# Mutating a minibinder against a Brassicaceae TIR domain

Target, a TIR domain-containing protein from Brassicaceae: MDLSSSSSRSWRFQVFPSFHGADVRVSFLSHLRKQFERNGIIMFNDQEIQRSQIIKPELTRAIQESRILIVVLSQSYASSSWCLNELVEILKCKETAGQIVMTIFYKVDPSDVRKQIGKFGEAFKKTCEGRTQAEIQSWTPFNFI

Starting minibinder, 63 residues: MSKEEKASALEKLLILKAINKASKDNAPIDFEDGKSVLRITDKSNKEEAKKRLKKVEKELKEQ

Structure prediction before any mutation:
């Protein structure tokens, strides 16, 4: 899908947050949402969408329609193929449409993320077990964060 | 700096301020924006992050 220039578009959201809820929803994201609400920043909210209705095209569209893409990399982020698929689309949007990506390393060492070692790397390896080679290869862009 | 570039920079600054405030427990946070933007790295540097954000805000208003 070819994306329009971001400078000429009206954005549905100012921010799309990609995160692992168990790690950060209560400790960080809930506070971030309150700050954004105070400042009139429109952030995508996955809790307003029933889980059974969230599918890849809708997720992809929400990412594409957000001016700023915030990736919260935490200990368990790579344990979720949902998060990994979001990250792939986010990085694609950065490269093709020039959307702004902000990366937060939440209680993780950036070196561990980039080298795919430590607890972060163990989570990633476990997620890759039983997956197709094509799916695993789609997730290799981690080295470019 | 064009009006569009200045508005984008101010929006990003607002988001960075929100991120800094949302770090309630002062947990270690490292922040990158394409390796060209401010870092907010740990709780021992939260006051420094505030100073850096104020400096960036002042520079944007003076342009």
């Amino acid at each position: 899908m070819d994306l329009s220039s971001s400078s000429s578009r009206s954005w549905r959201f100012q921010v799309f947050p990609s995160f692992h809820g168990a790690d950060v929803r209560v400790s960080f994201l809930s506070h971030l949402r309150k700050q954004f609400e105070r400042n009139g920043i429109i952030m995508f909210n996955d809790q307003e969408i029933q889980r059974s209705q969230i599918i890849k095209p809708e997720l992809t569209r929400a990412i594409q329609e957000s001016r700023i893409l915030i990736v919260v990399l935490s200990q368990s982020y790579a344990s979720s193929s949902w998060c990994l698929n979001e990250l792939v689309e986010i990085l694609k949007c950065k490269e093709t449409a020039g959307q702004i990506v902000m990366t937060i390393f939440y209680k993780v060492d950036p070196s561990d993320v980039r080298k795919q070692i430590g607890k972060f790397g163990e989570a990633f390896k476990k997620t890759c077990e039983g997956r197709t080679q094509a799916e695993i290869q789609s997730w290799t862009p981690f080295n470019f964060i | 700096m064009s009006k569009e570039e200045k508005a984008s920079a101010l929006e990003k600054l607002l988001i960075l301020k929100a991120i800094n405030k949302a770090s309630k427990d002062n947990a270690p946070i490292d922040f990158e924006d394409g390796k060209s933007v401010l870092r907010i790295t740990d709780k021992s540097n939260k006051e420094e992050a505030k100073k850096r954000l104020k400096k960036v805000e002042k520079e944007l208003k003076e342009q």

The binder's first helix lies across a largely hydrophobic target surface formed by F28, L32, F36, I41, I68, M102 and I104, with H31, Q35 and R67 at its margins. Elsewhere, binder E32 forms a salt bridge with target R114.

All structures and binding effects here are computed, not measured. Each variant is built on the incumbent, the best design so far, and compared with it. Mutated positions always belong to the binder.

## I to F at 15, A to T at 22, A to L at 27

Combining I to F at position 15, A to T at position 22 and A to L at position 27 gives a predicted loss. No reliable complex emerges. Originally, I15 rests against target F36, I68 and M102, and A22 against target F28, H31 and L32, while loop residue A27 only grazes target K107. Larger side chains may crowd the helix face, but no single mutation can be blamed.

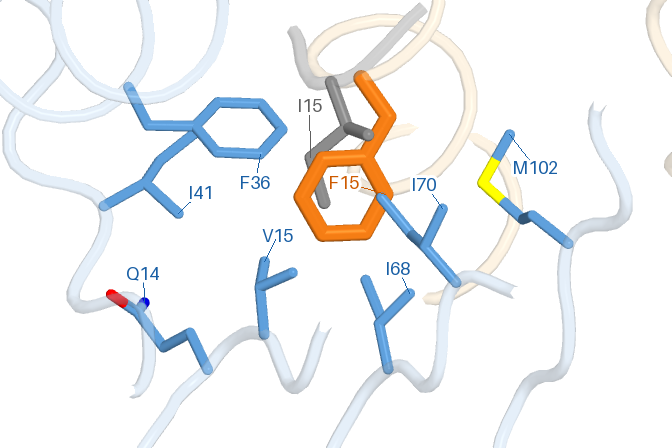
I to F at position 15 near target F36, I68 and M102, with the old side chain gray, the new one orange and target residues blue. The close-ups each come from a single predicted structure, whose polar contacts are dashed; the text goes by what most predictions agree on, which may be fewer bonds.

## S to L at 8

S to L at position 8 is predicted to improve binding. This helix position trades a hydrogen bond to target R67 for contact with target I100, which binder K12 now also reaches. Extending the hydrophobic face plausibly outweighs an exposed hydrogen bond. This variant becomes the incumbent.

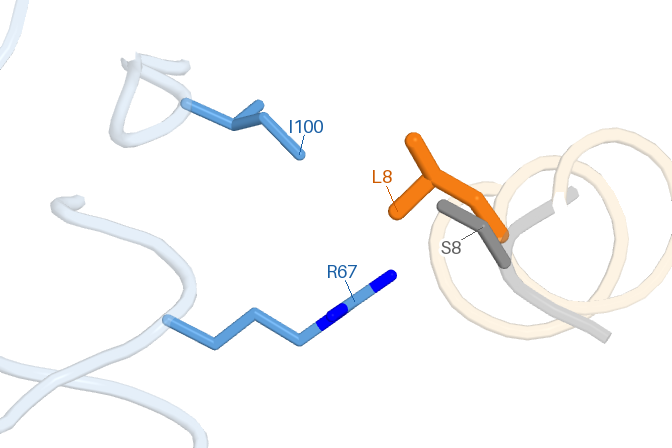
S to L at position 8, with target R67 and I100.

## L to E at 14, A to S at 18, P to L at 28

Predicted affinity increases greatly with L to E at position 14, A to S at position 18 and P to L at position 28. E14 retains contact with target N39 and I41. S18 stays against target F36 and adds a hydrogen bond to target N39, suiting a partly polar margin.

Position 28, in the first strand, gives up its backbone hydrogen bond with target K107, while S36 and L38 in the second strand gain backbone bonds with target T103. The strand pairing appears to extend, though the credit cannot be divided. All three mutations are carried forward.

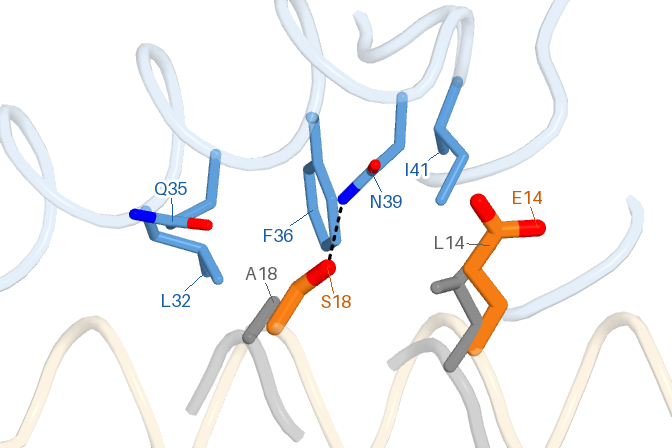
A to S at position 18 and L to E at position 14, with target F36, N39 and I41.

## L to S at 38

L to S at position 38 is computed to be strongly unfavorable. The backbone bonds with target T103 and F105 survive, but side-chain contact with target I104 disappears. The strand evidently needs hydrophobic packing as well as backbone pairing.

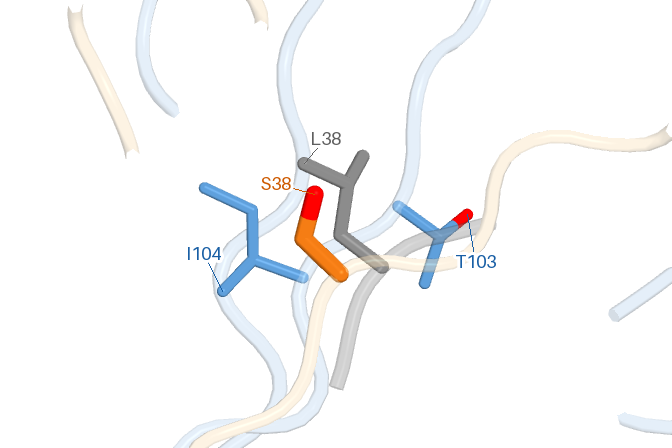
L to S at position 38, with target T103 and I104.

## E to K at 11, I to L at 40

Together, E to K at position 11 and I to L at position 40 produce a large predicted loss. E11 has a salt bridge with target R67 and a hydrogen bond to target Q14, whereas K11 hardly reaches either and brings a like charge toward the arginine. L40 keeps the strand's contacts with target F28, I104 and Y106. Charge reversal is the visible suspect, but leucine may contribute.

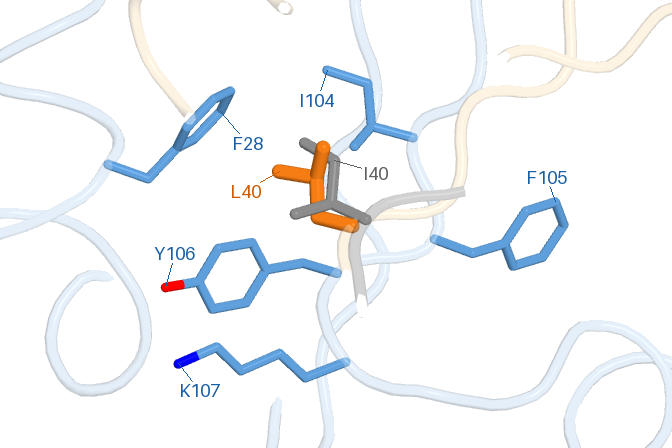
I to L at position 40, with target F28, I104 and Y106.

## I to R at 15

Predicted affinity falls sharply with I to R at position 15, and the binder's placement becomes uncertain. Isoleucine sits among target V15, F36, I68 and M102, a nonpolar pocket that probably cannot accommodate a long, charged side chain.

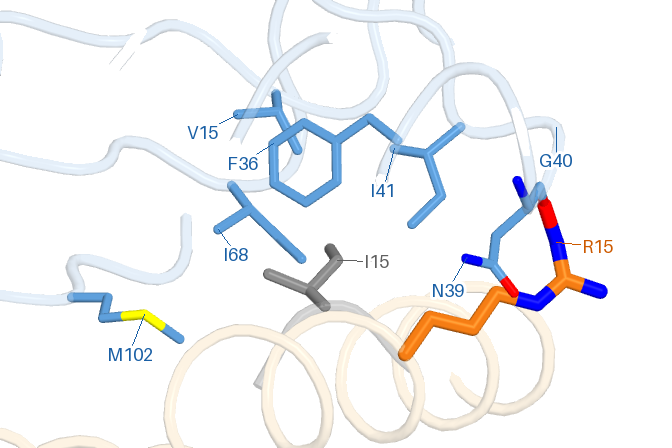
I to R at position 15, with target V15, F36, I68 and M102.

## E to G at 4, I to L at 40

The variant with E to G at position 4 and I to L at position 40 has much lower predicted affinity. Position 4 has little target contact to lose, although glycine can loosen a helix. Here L40 loses its packing against target F28, I104 and Y106 and its backbone bond with target F105. Either mutation could be responsible.

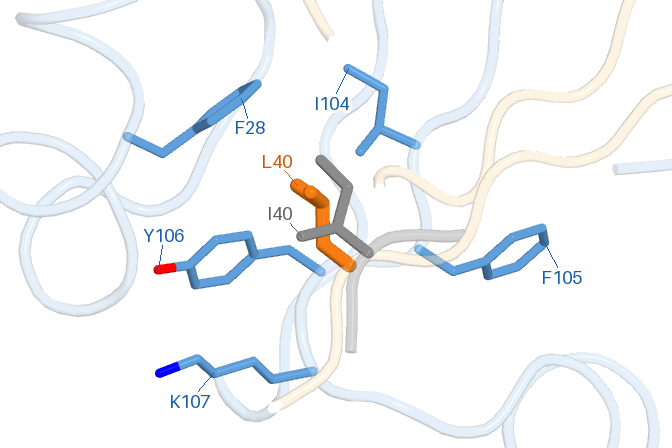
I to L at position 40, with target F28, I104, F105 and Y106.

## I to M at 40

On its own, I to M at position 40 is predicted to impair binding severely. Methionine keeps the same partners, although binder L8 slips from target R67 and binder E14 from target I41. The local contacts do not explain the loss. Isoleucine's beta branching, absent in methionine and leucine, may help hold the strand in shape.

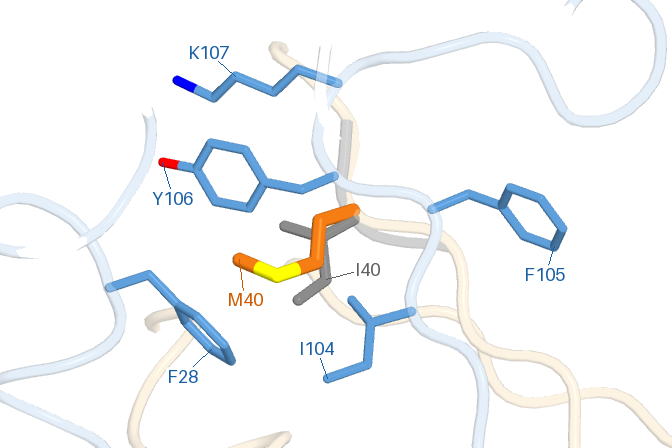
I to M at position 40, with target F28, I104 and Y106.

## I to F at 19, A to G at 22

A large predicted loss follows I to F at position 19 with A to G at position 22. The complex cannot be modelled with confidence. Both original residues touch target F28 and L32. Phenylalanine may overfill this space, while glycine removes a packing methyl group and favors helices less.

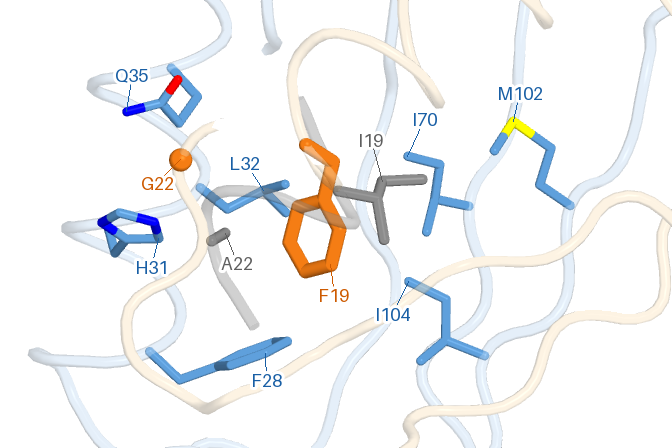
I to F at position 19 and A to G at position 22, with target F28, H31, L32 and I104.

## L to R at 38

With L to R at position 38, predicted affinity is far lower. The binder shifts, and this position loses both its contact with target I104 and its backbone bonds with target T103 and F105. Like serine, arginine seems a poor substitute for a hydrophobic anchor.

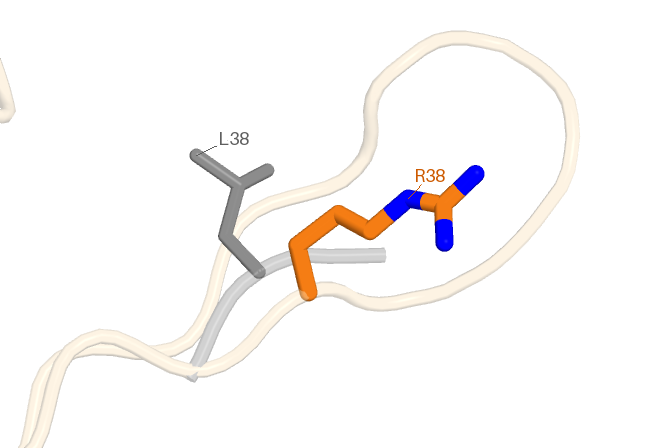
L to R at position 38, with the old binder laid onto the new pose and no target residue close enough to draw.

## I to M at 15, I to W at 19

I to M at position 15 plus I to W at position 19 is computed to be highly unfavorable. No dependable binding arrangement is found. Both replacements are hydrophobic, so shape probably matters where the isoleucines meet target F36, M102, F28 and I104. Tryptophan's bulk is a plausible cause, though it is not isolated.

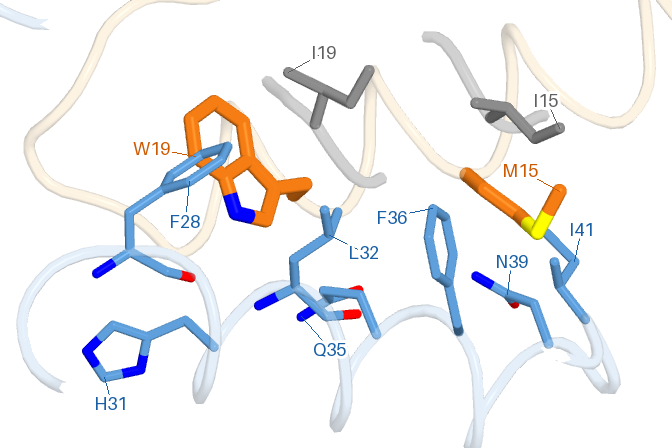
I to M at position 15 and I to W at position 19, laid onto the earlier pose, with target F28, L32 and F36.

## S to W at 36, R to P at 39

Predicted affinity decreases steeply for S to W at position 36 with R to P at position 39. The binder moves, losing the backbone bond from position 36 to target T103 and the packing of position 39 against target F105 and P110. Proline fits poorly within strands and may disrupt the pairing, though tryptophan could share the blame.

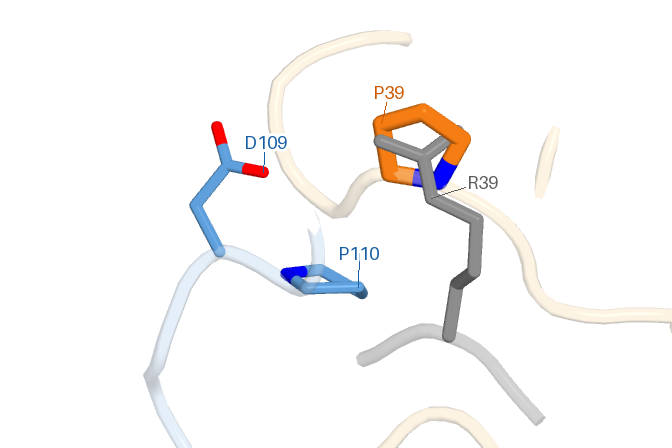
R to P at position 39, with the old binder laid onto the new pose beside target D109 and P110.

## E to D at 14

Shortening E to D at position 14 brings a large predicted loss. Aspartate keeps the charge but no longer holds contact with target N39 and I41. Leucine and glutamate both reach them, suggesting that length matters here.

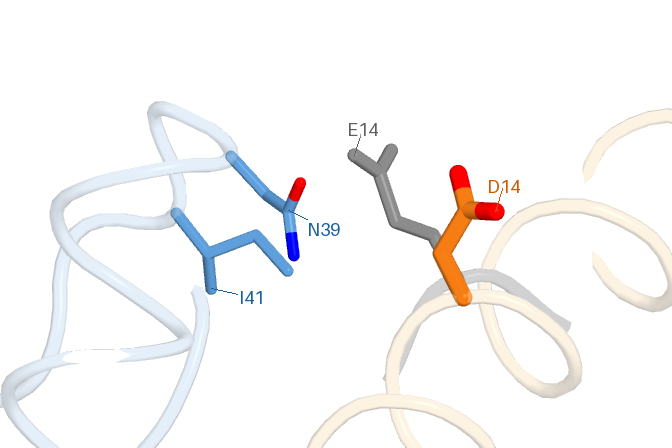
E to D at position 14, with target N39 and I41.

## E to D at 14, D to E at 42

Pairing E to D at position 14 with D to E at position 42 is also predicted to impair binding greatly. D14 again falls short. In the loop, D42 packs against target K107 and forms a salt bridge, whereas E42 only brushes it. Since D14 is damaging alone, the cost of E42 remains unclear.

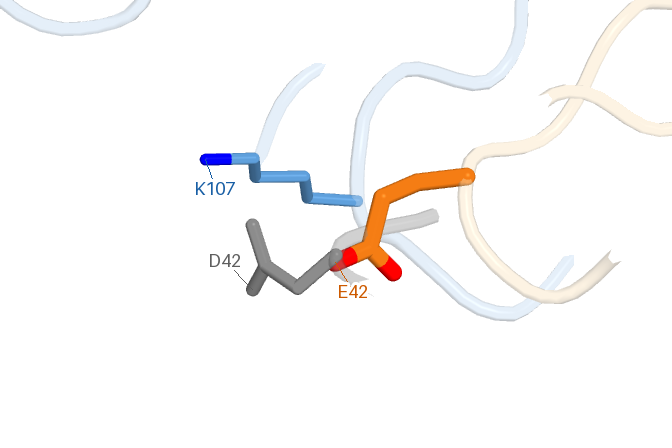
D to E at position 42, with the old binder laid onto the new pose beside target K107.

## R to M at 39

R to M at position 39 is computed to be very unfavorable. Methionine still lies against target F105 and P110, so local contacts offer no clear explanation. Farther away, the binder helix loses contacts with target R67, Q14 and M102, which may reflect a subtle change in seating.

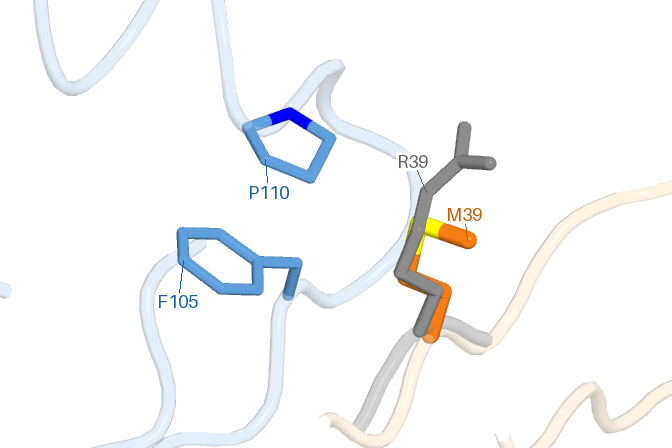
R to M at position 39, with target F105 and P110.

## K to Q at 12, S to H at 36

K to Q at position 12 with S to H at position 36 yields a predicted gain. Q12 keeps contact with target M102 and adds target I100, a nonpolar patch that may prefer an uncharged neighbor. H36 preserves the backbone bond with target T103. Binder K35 now reaches target V101 and I145, and binder E14 gains a hydrogen bond to target N39. The mutations' shares are unknown, and both enter the incumbent.

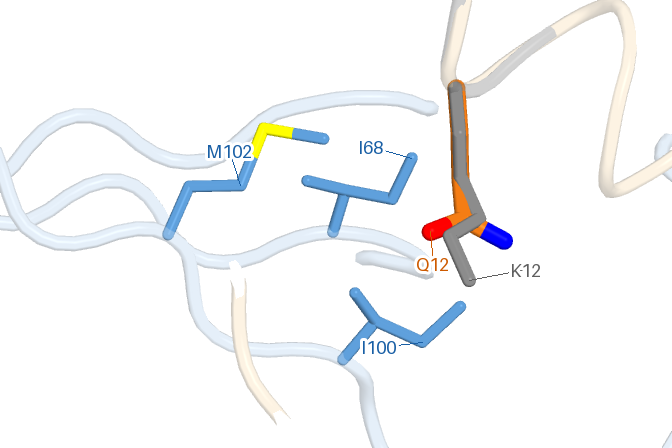
K to Q at position 12, with target I68, I100 and M102.

## E to M at 4, K to Y at 21

Predicted affinity is much lower after E to M at position 4 and K to Y at position 21. Position 4 remains off the target, and tyrosine touches target Q35 as lysine does. Binder L8 loses target R67 and I100, but the contacts at the mutated helix positions do not reveal why.

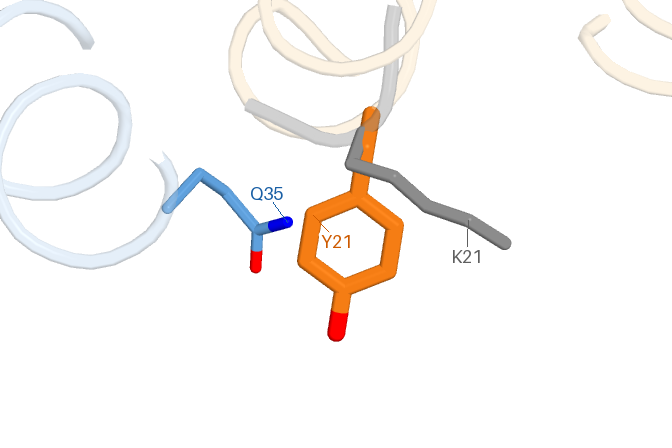
K to Y at position 21, with target Q35.

## The final design

The best design overall carries L8, Q12, E14, S18, L28 and H36. Its interface is modelled with confidence, and its predicted affinity is far higher than at the start.

Final sequence: MSKEEKALALEQLEILKSINKASKDNALIDFEDGKHVLRITDKSNKEEAKKRLKKVEKELKEQ

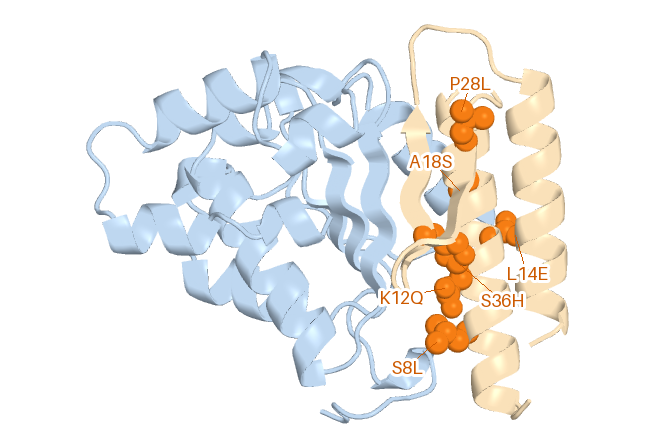
The final complex, with the target pale blue, the binder pale orange and side chains that differ from the start as orange spheres.

## What this target wants

The predictions favor a closely fitted helix beside a paired strand. On the helix, binder I15, I19 and A22 cover the hydrophobic surface around target F28, L32, F36, M102 and I104, and L8 extends that cover to target I100, with neutral Q12 alongside. The margins suit polar residues: acidic E11 opposite target R67, and E14 and small S18 bonding to target N39.

The strand pairs with the backbone of target T103, F105 and K107. There the predictions favor hydrophobic L38, beta-branched I40 and arginine at position 39, with binder E32 and D42 supplying acids for target R114 and K107.

They disfavor charge at position 15, serine or arginine at 38, a shorter side chain at 14, and methionine at 39 or 40. Evidence from combined mutations also cautions against extra bulk on the buried helix face, positive charge at 11 and proline within the strand.